# Nanobody substitutions at a mixed polar and aromatic site

A surface that sets acidic side chains and glutamines beside aromatic rings poses a twofold chemical problem. A binder must cover the nonpolar groups closely, yet avoid burying their polar neighbours without partners. The site considered here belongs to a DUF2513 domain-containing protein from Mycolicibacterium, and the binder is a nanobody. All structures and binding outcomes are computed predictions, not measurements.

Target sequence: MTEPVSAAQNTLRSEILDAASHDWVPMIEVDQIVTQQQLAAGDGERFDLVTSVVRTMLQEGLVSVGDLPGDGAETPDWGLSPDASVERIRGMYVDRHGEPEEWQYRIWFGLALGGDVRATSAG

Starting nanobody: QVQLVESGGGLVQAGGSLRLSCAASGSDFRILGMGWYRQAPGKQREVVATSISRRLLFYADSVKGRFTISRDNDKNTVDLQMNNLKPEDTADYYCRAATLDSDGDITAYWGQGTQVTVSS

Computed backbone of the complex, before any changes:
Amino acid sequence: MTEPVSAAQNTLRSEILDAASHDWVPMIEVDQIVTQQQLAAGDGERFDLVTSVVRTMLQEGLVSVGDLPGDGAETPDWGLSPDASVERIRGMYVDRHGEPEEWQYRIWFGLALGGDVRATSAG
Amino acid sequence: QVQLVESGGGLVQAGGSLRLSCAASGSDFRILGMGWYRQAPGKQREVVATSISRRLLFYADSVKGRFTISRDNDKNTVDLQMNNLKPEDTADYYCRAATLDSDGDITAYWGQGTQVTVSS
Repeated sequence: MTEPVSAAQNTLRSEILDAASHDWVPMIEVDQIVTQQQLAAGDGERFDLVTSVVRTMLQEGLVSVGDLPGDGAETPDWGLSPDASVERIRGMYVDRHGEPEEWQYRIWFGLALGGDVRATSAG
Repeated sequence: QVQLVESGGGLVQAGGSLRLSCAASGSDFRILGMGWYRQAPGKQREVVATSISRRLLFYADSVKGRFTISRDNDKNTVDLQMNNLKPEDTADYYCRAATLDSDGDITAYWGQGTQVTVSS
């Protein structure tokens, strides 16, 4: 089932991918993209937008999400399913949004090795 | 352990400029984000400007267009150029940095502050 993608969802997706192409992306940067580009009117809309876009990007294999990797690691990766990753993000980013130190630099996104490797179309 | 040291505060007349600087020093750390906060007497501390990542900057609405934050990742410094200063900019200015160490621990550090006074 494919849902229509909103302009806000397209913008956030594109901005996350652009940022991830340059460096790993902390959750504070995802949150500030929403704020600075005015993609949501309030917290409810913000949380729905962020979790929905992140879920689809994980499902499509475009990004991985995890703790900031140590030396030698290639990408942030909790090793969780997309749904489990979104639930962890919800518990930190949504449920504790008013406690920014609990999420701002504790959730990281990187380009997934299988999702965007050398822009190949071989499926 | 990381130590943040601010400098550049002082007394300036309205319409003037100041440049604040903050340097991070210590061992076993990498800067994730770095920025400036301020606290006026009797008020809550508020964010002024932050280098959220190597690419994304944030400015409070009250300083947008007048203040410019810049970050030097080689020197672990963040500067705040404050132009067209107003009496309401009078405050103690604090540097804050989010850091990562080799154990993977993320810690936020605060400087001791530098006073900015803008006379009318």

Numbering is sequential along each chain and follows no antibody scheme. Residues belong to the binder unless assigned to the target. Each trial is compared with the working design, the best so far, which changes only when a variant improves on it.

## CDR2 and the target's helices

Trial 1 puts serine in place of Leu57 and valine in place of Phe58, both in CDR2. Under these substitutions, the predicted interface becomes far stronger. Ser57 keeps the backbone hydrogen bond to target Gln36, which needs no particular side chain. Phe58 only grazes target Gln32 and Gln36, whereas Val58 settles against Gln32, and Arg54 newly reaches target Asp23. Smaller side chains may seat the loop better against the helix, though neither substitution is tested alone. Both are carried forward.

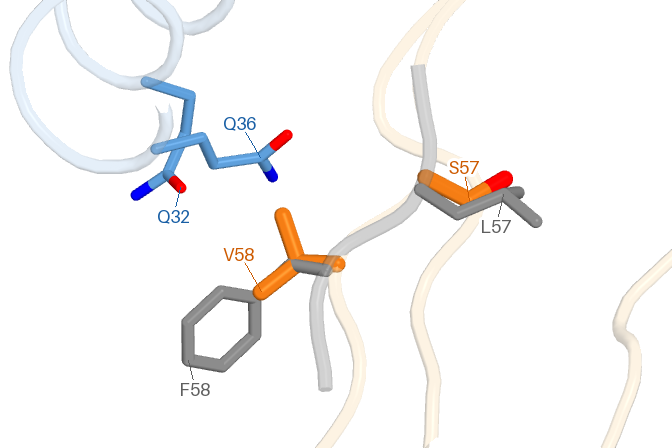
Serine in place of Leu57 and valine in place of Phe58 near target Gln32 and Gln36, with old side chains gray, new ones orange and target residues blue. In every panel, a dashed line is a polar contact in that particular model; the text follows the consensus of the predictions, so the two can differ.

Trial 2 puts isoleucine in place of both Arg55 and Leu56. The modelled complex is likely far looser than with the working design. Arg55 ordinarily forms a salt bridge with target Asp18 and lies against target Ala19 and His22, while Leu56 spans target Glu29, Gln32 and Gln36. The variant cannot be placed reliably, perhaps because isoleucine lacks arginine's charge and reach and branches earlier than leucine.

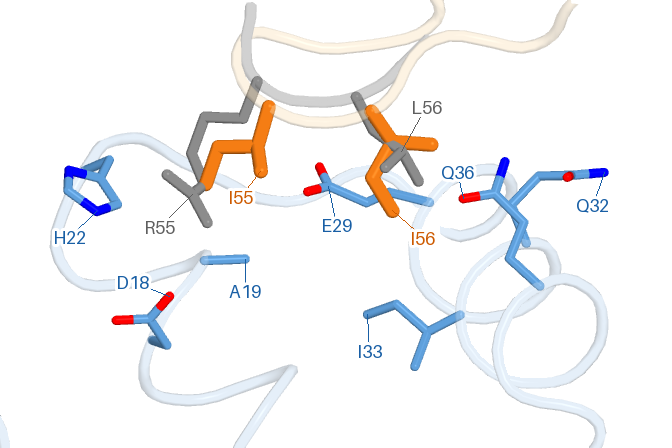
Isoleucine in place of Arg55 and Leu56, near target Asp18, His22, Glu29 and Gln32.

## CDR1 and the neighbouring loops

Trial 3 puts phenylalanine in place of Arg30 in CDR1 and glutamate in place of Ser53 in CDR2. Against the target, this variant is predicted to perform far worse than the working design. Beforehand, Arg30 touches target Leu68 and Ser53 hydrogen-bonds to target Glu29. Afterwards, no dependable binding mode emerges. Repulsion between the glutamates is a plausible cause, but it is not isolated.

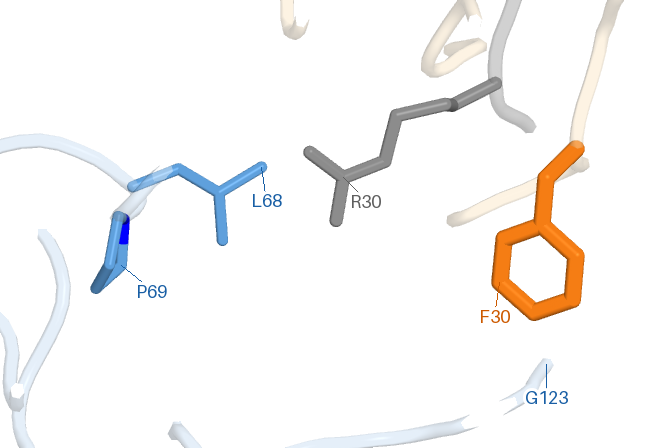
Phenylalanine in place of Arg30, near target Leu68, Pro69 and Gly123.

Trial 4 puts tyrosine in place of Arg30 and valine in place of Ile106 in CDR3. Predicted binding drops. Tyr30 keeps contact with target Leu68 and adds target Ala122, and Arg55 gains a salt bridge to target Glu29. Val106, however, scarcely reaches target Tyr105 and Arg106, on which the longer isoleucine rests. That loss may outweigh the gains.

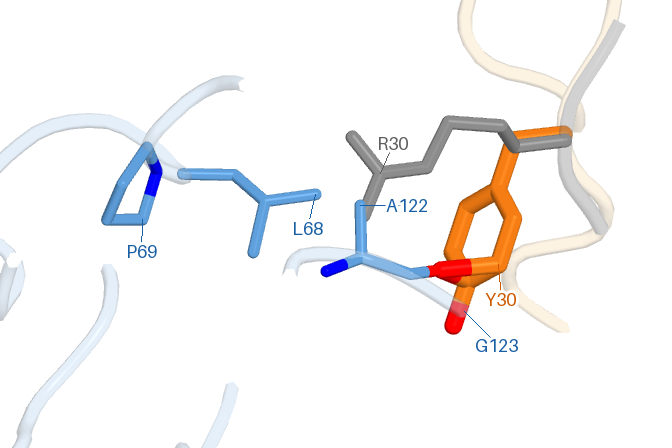
Tyrosine in place of Arg30, near target Leu68, Pro69 and Ala122.

Trial 5 sets threonine in place of Ser53 against the working design, and the predicted advantage goes to the working design. Serine's hydrogen bond to target Glu29 gives way to simple packing against target Pro26 and Glu29. The added methyl group may turn the hydroxyl away from the carboxylate.

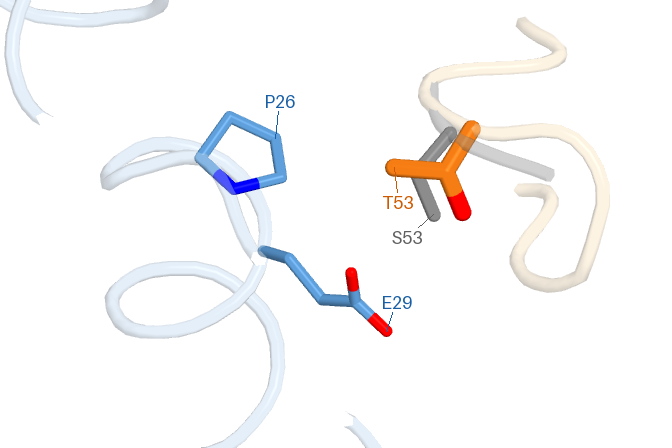
Threonine in place of Ser53, near target Pro26 and Glu29.

Trial 6 puts phenylalanine in place of both Leu32 in CDR1 and Leu56, with asparagine in place of Ser53. The computed interface becomes far weaker. Leu32 normally nestles against target Tyr105 and Trp108, and both Ser53 and Leu56 meet target Glu29. Every replacement is larger, which suggests crowding, but the variant's position is too uncertain to locate a clash.

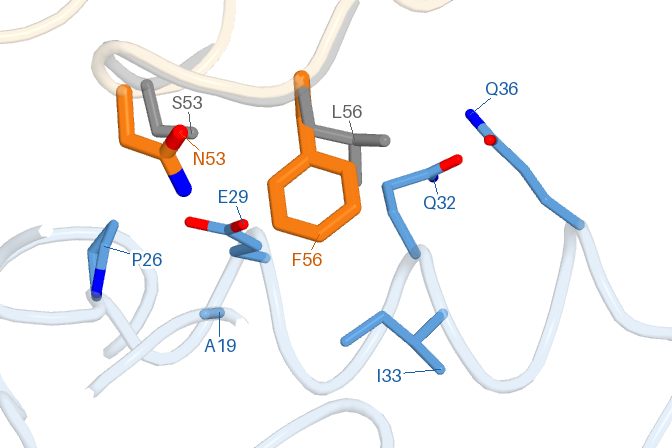
Phenylalanine in place of Leu56 and asparagine in place of Ser53, overlaid on the earlier design's pose near target Pro26, Glu29, Gln32 and Gln36.

Trial 7 puts asparagine in place of Arg30, tryptophan in place of Leu32 and arginine in place of Ser53. The complex is expected to be far looser than with the working design. No trustworthy arrangement replaces the original contacts with target Leu68, Tyr105, Trp108 and Glu29. Arginine could pair with glutamate in principle, but it may be too long for serine's space.

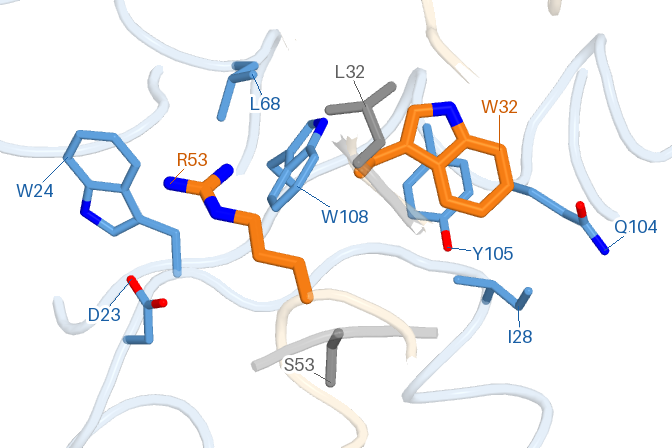
Arginine in place of Ser53 and tryptophan in place of Leu32, overlaid on the earlier design's pose near target Asp23, Trp24, Tyr105 and Trp108.

## The middle of CDR2

Trial 8 puts phenylalanine in place of Arg54. The variant is predicted to perform about on par with the working design. The salt bridge to target Asp23 disappears, and the ring only brushes that residue, so this ion pair appears to contribute little. Arg54 is retained.

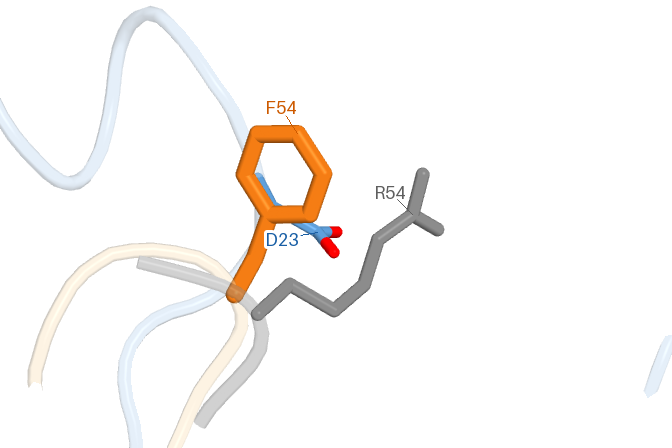
Phenylalanine in place of Arg54, near target Asp23.

Trial 9 puts tyrosine in place of Arg55, and computed binding falls. Tyrosine keeps the contacts with target Ala19 and His22 and adds target Glu29, but exchanges the salt bridge to target Asp18 for a hydrogen bond and packing. A flexible cation probably suits this acidic neighbourhood better than a rigid, neutral ring.

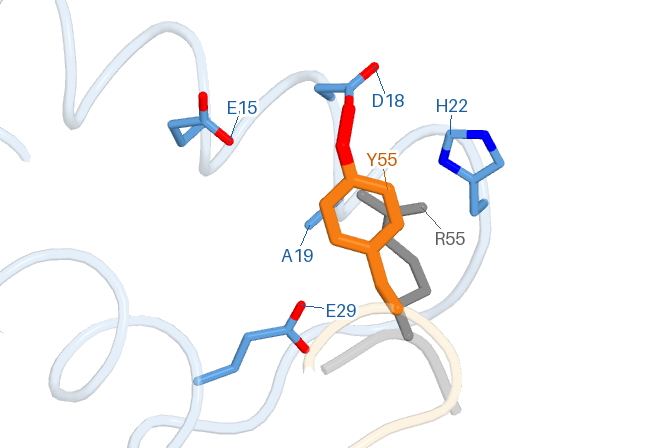
Tyrosine in place of Arg55, near target Asp18, Ala19, His22 and Glu29.

Trial 10 compares tryptophan in place of Leu56 with the working design, which holds a large predicted advantage. Leucine fits along target Glu29, Gln32 and Gln36, on successive helical turns, whereas the variant finds no convincing placement. The indole is probably too bulky for this helix face.

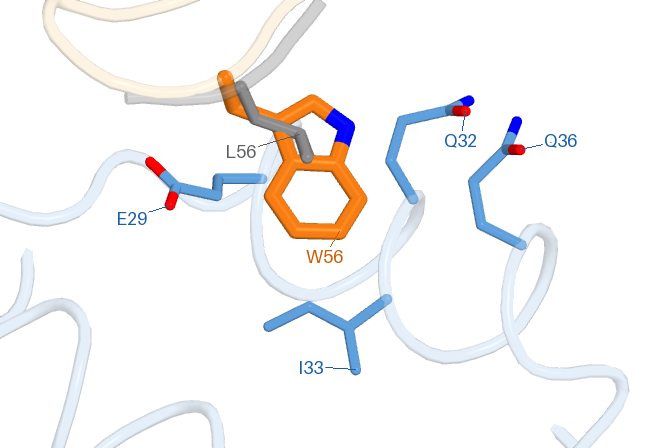
Tryptophan in place of Leu56, near target Glu29, Gln32, Ile33 and Gln36.

## Around target Tyr105 and Leu68

Trial 11 puts valine in place of Ala98 in CDR3. Under this substitution, the modelled interface becomes stronger. Alanine hardly reaches target Tyr105, while valine rests against it, plausibly filling a gap beside the ring with nonpolar carbon. Arg54 loses contact with target Asp23, consistent with its apparently minor role. Val98 is carried forward.

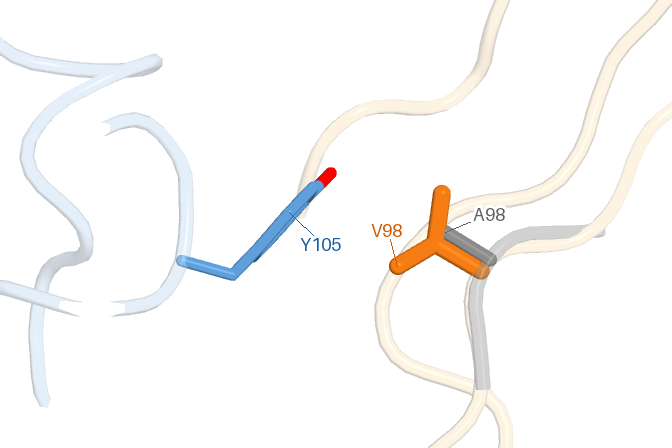
Valine in place of Ala98, near target Tyr105.

Trial 12 puts isoleucine in place of Leu32, leucine in place of Ile52 in CDR2 and serine in place of Arg55. The predicted complex is likely far looser than with the working design. In that design, Ile52 lies against target Ile28, Glu29 and Gln32 and makes a backbone hydrogen bond to target Tyr105. Leu32 meets target Leu68, Tyr105 and Trp108, and Arg55 bonds to target Asp18 and His22. The variant's orientation is unresolved, and altered branching or lost charge could contribute.

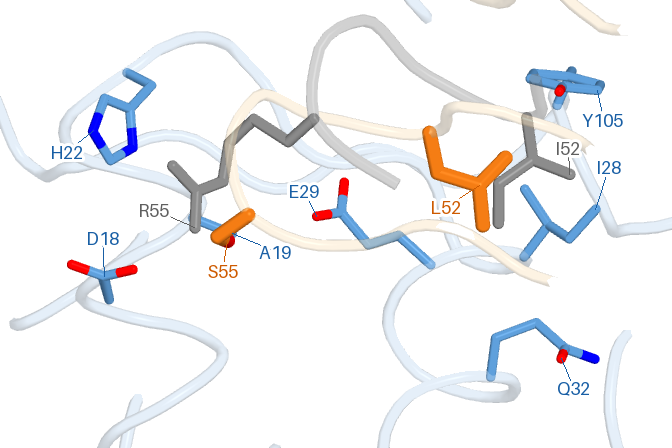
Leucine in place of Ile52 and serine in place of Arg55, near target Asp18, His22, Ile28, Gln32 and Tyr105.

Trial 13 puts leucine in place of Ile52 alone. The variant is expected to perform far worse than the working design. Leucine preserves the backbone hydrogen bond and the contacts with target Ile28 and Gln32, losing only target Glu29. So modest a change does not explain so large a penalty, although isoleucine's branch near the backbone may help shape the loop.

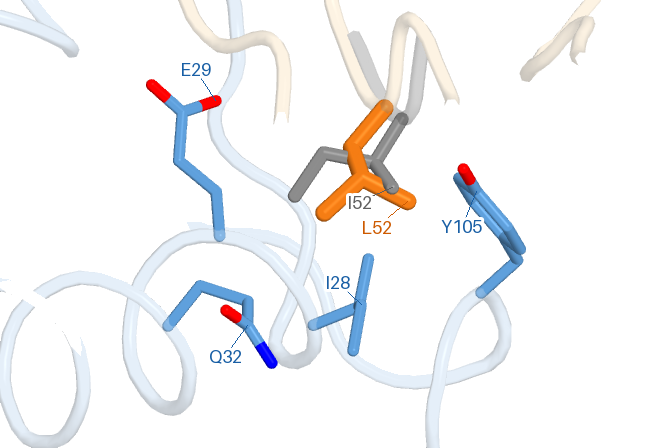
Leucine in place of Ile52, near target Ile28, Glu29, Gln32 and Tyr105.

Trial 14 puts tryptophan in place of Leu32 and, in CDR3, serine in place of Arg96 and leucine in place of Ile106. Predicted binding stays about level. Trp32 trades target Tyr105 for target Trp24, while Leu106 keeps target Tyr105 and adds target Leu68 and Trp108. Position 96 has no persistent partner in either design, and Arg30 gains a salt bridge to target Asp23. Gains and losses may cancel, and none of the substitutions is kept.

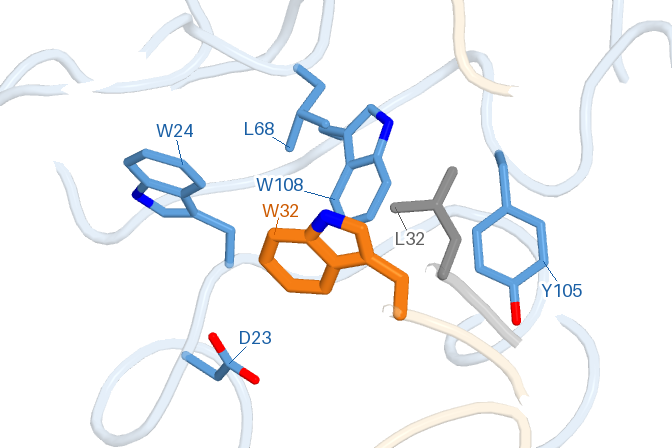
Tryptophan in place of Leu32, near target Trp24, Leu68, Tyr105 and Trp108.

Trial 15 puts threonine in place of Ile52 and tyrosine in place of Leu100 in CDR3. The computed comparison heavily favors the working design. There, Leu100 leans on target Leu68 and Ile52 on the helix bearing target Ile28, but the variant has no well-defined complex. Threonine branches as isoleucine does, yet may be too small and polar. Tyrosine's share of the loss is unknown.

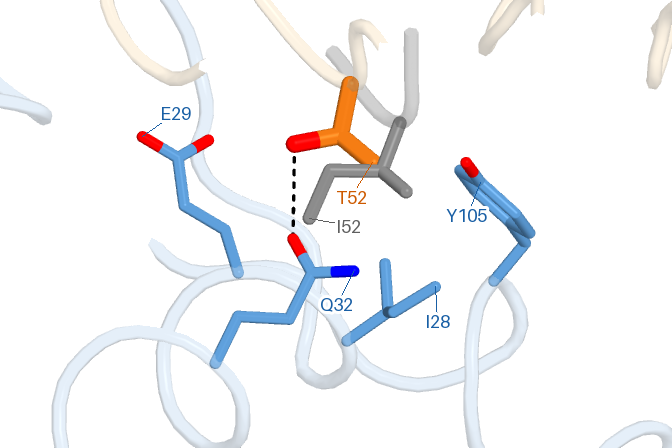
Threonine in place of Ile52, near target Ile28, Glu29, Gln32 and Tyr105.

Trial 16 puts threonine in place of Ser53 and, in CDR3, alanine in place of Leu100 and leucine in place of Gly104. The predicted interface becomes stronger. Ala100 largely withdraws from target Leu68, while Leu104 covers target Leu68, Pro69 and Gly70, where glycine makes no lasting contact. Thr53 touches target Pro26 and Glu29 without serine's hydrogen bond, and Arg55 loses its salt bridge to target Asp18. Because threonine alone is unfavorable in trial 5, the gain probably comes from the CDR3 pair. All three substitutions are kept.

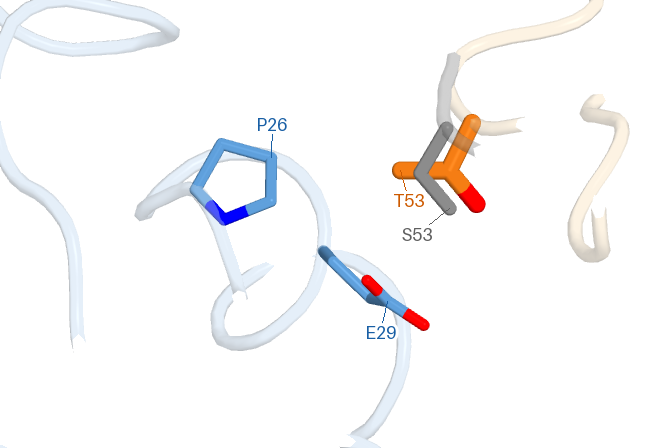
Threonine in place of Ser53, beside target Pro26 and Glu29.

## The whole interface

The trial 16 variant is the best overall and is predicted to bind far better than the starting nanobody. It carries Thr53, Ser57, Val58, Val98, Ala100 and Leu104.

Final nanobody: QVQLVESGGGLVQAGGSLRLSCAASGSDFRILGMGWYRQAPGKQREVVATSITRRLSVYADSVKGRFTISRDNDKNTVDLQMNNLKPEDTADYYCRAVTADSDLDITAYWGQGTQVTVSS

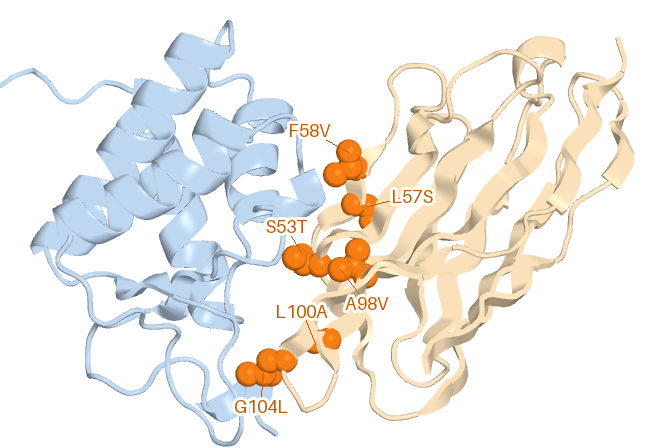
The final complex, with the target pale blue, the binder pale orange and side chains that differ from the start as orange spheres.

The predictions favor closely fitted aliphatic side chains on the target's nonpolar patch: Leu32, Val98 and Ile106 around target Tyr105, and Leu104, paired with a small Ala100, over target Leu68 to Gly70. Along the helices they favor isoleucine at 52, leucine at 56 and the compact pair Ser57 and Val58. Position 53 appears to need a small hydroxyl-bearing side chain, with serine preferred when compared alone.

Charge seems to matter selectively. Arginine is favored over tyrosine at 55, although in the final design it only rests against target His22. Arg54 and Arg96 appear replaceable where tested, even though the latter pairs with target Glu101 in the final complex.

The predictions argue against leucine at 52 and tryptophan at 56. On the weaker evidence of combined substitutions, they also discourage threonine at 52, larger or charged residues at 53, isoleucine or phenylalanine at 56, and a shorter side chain at 106.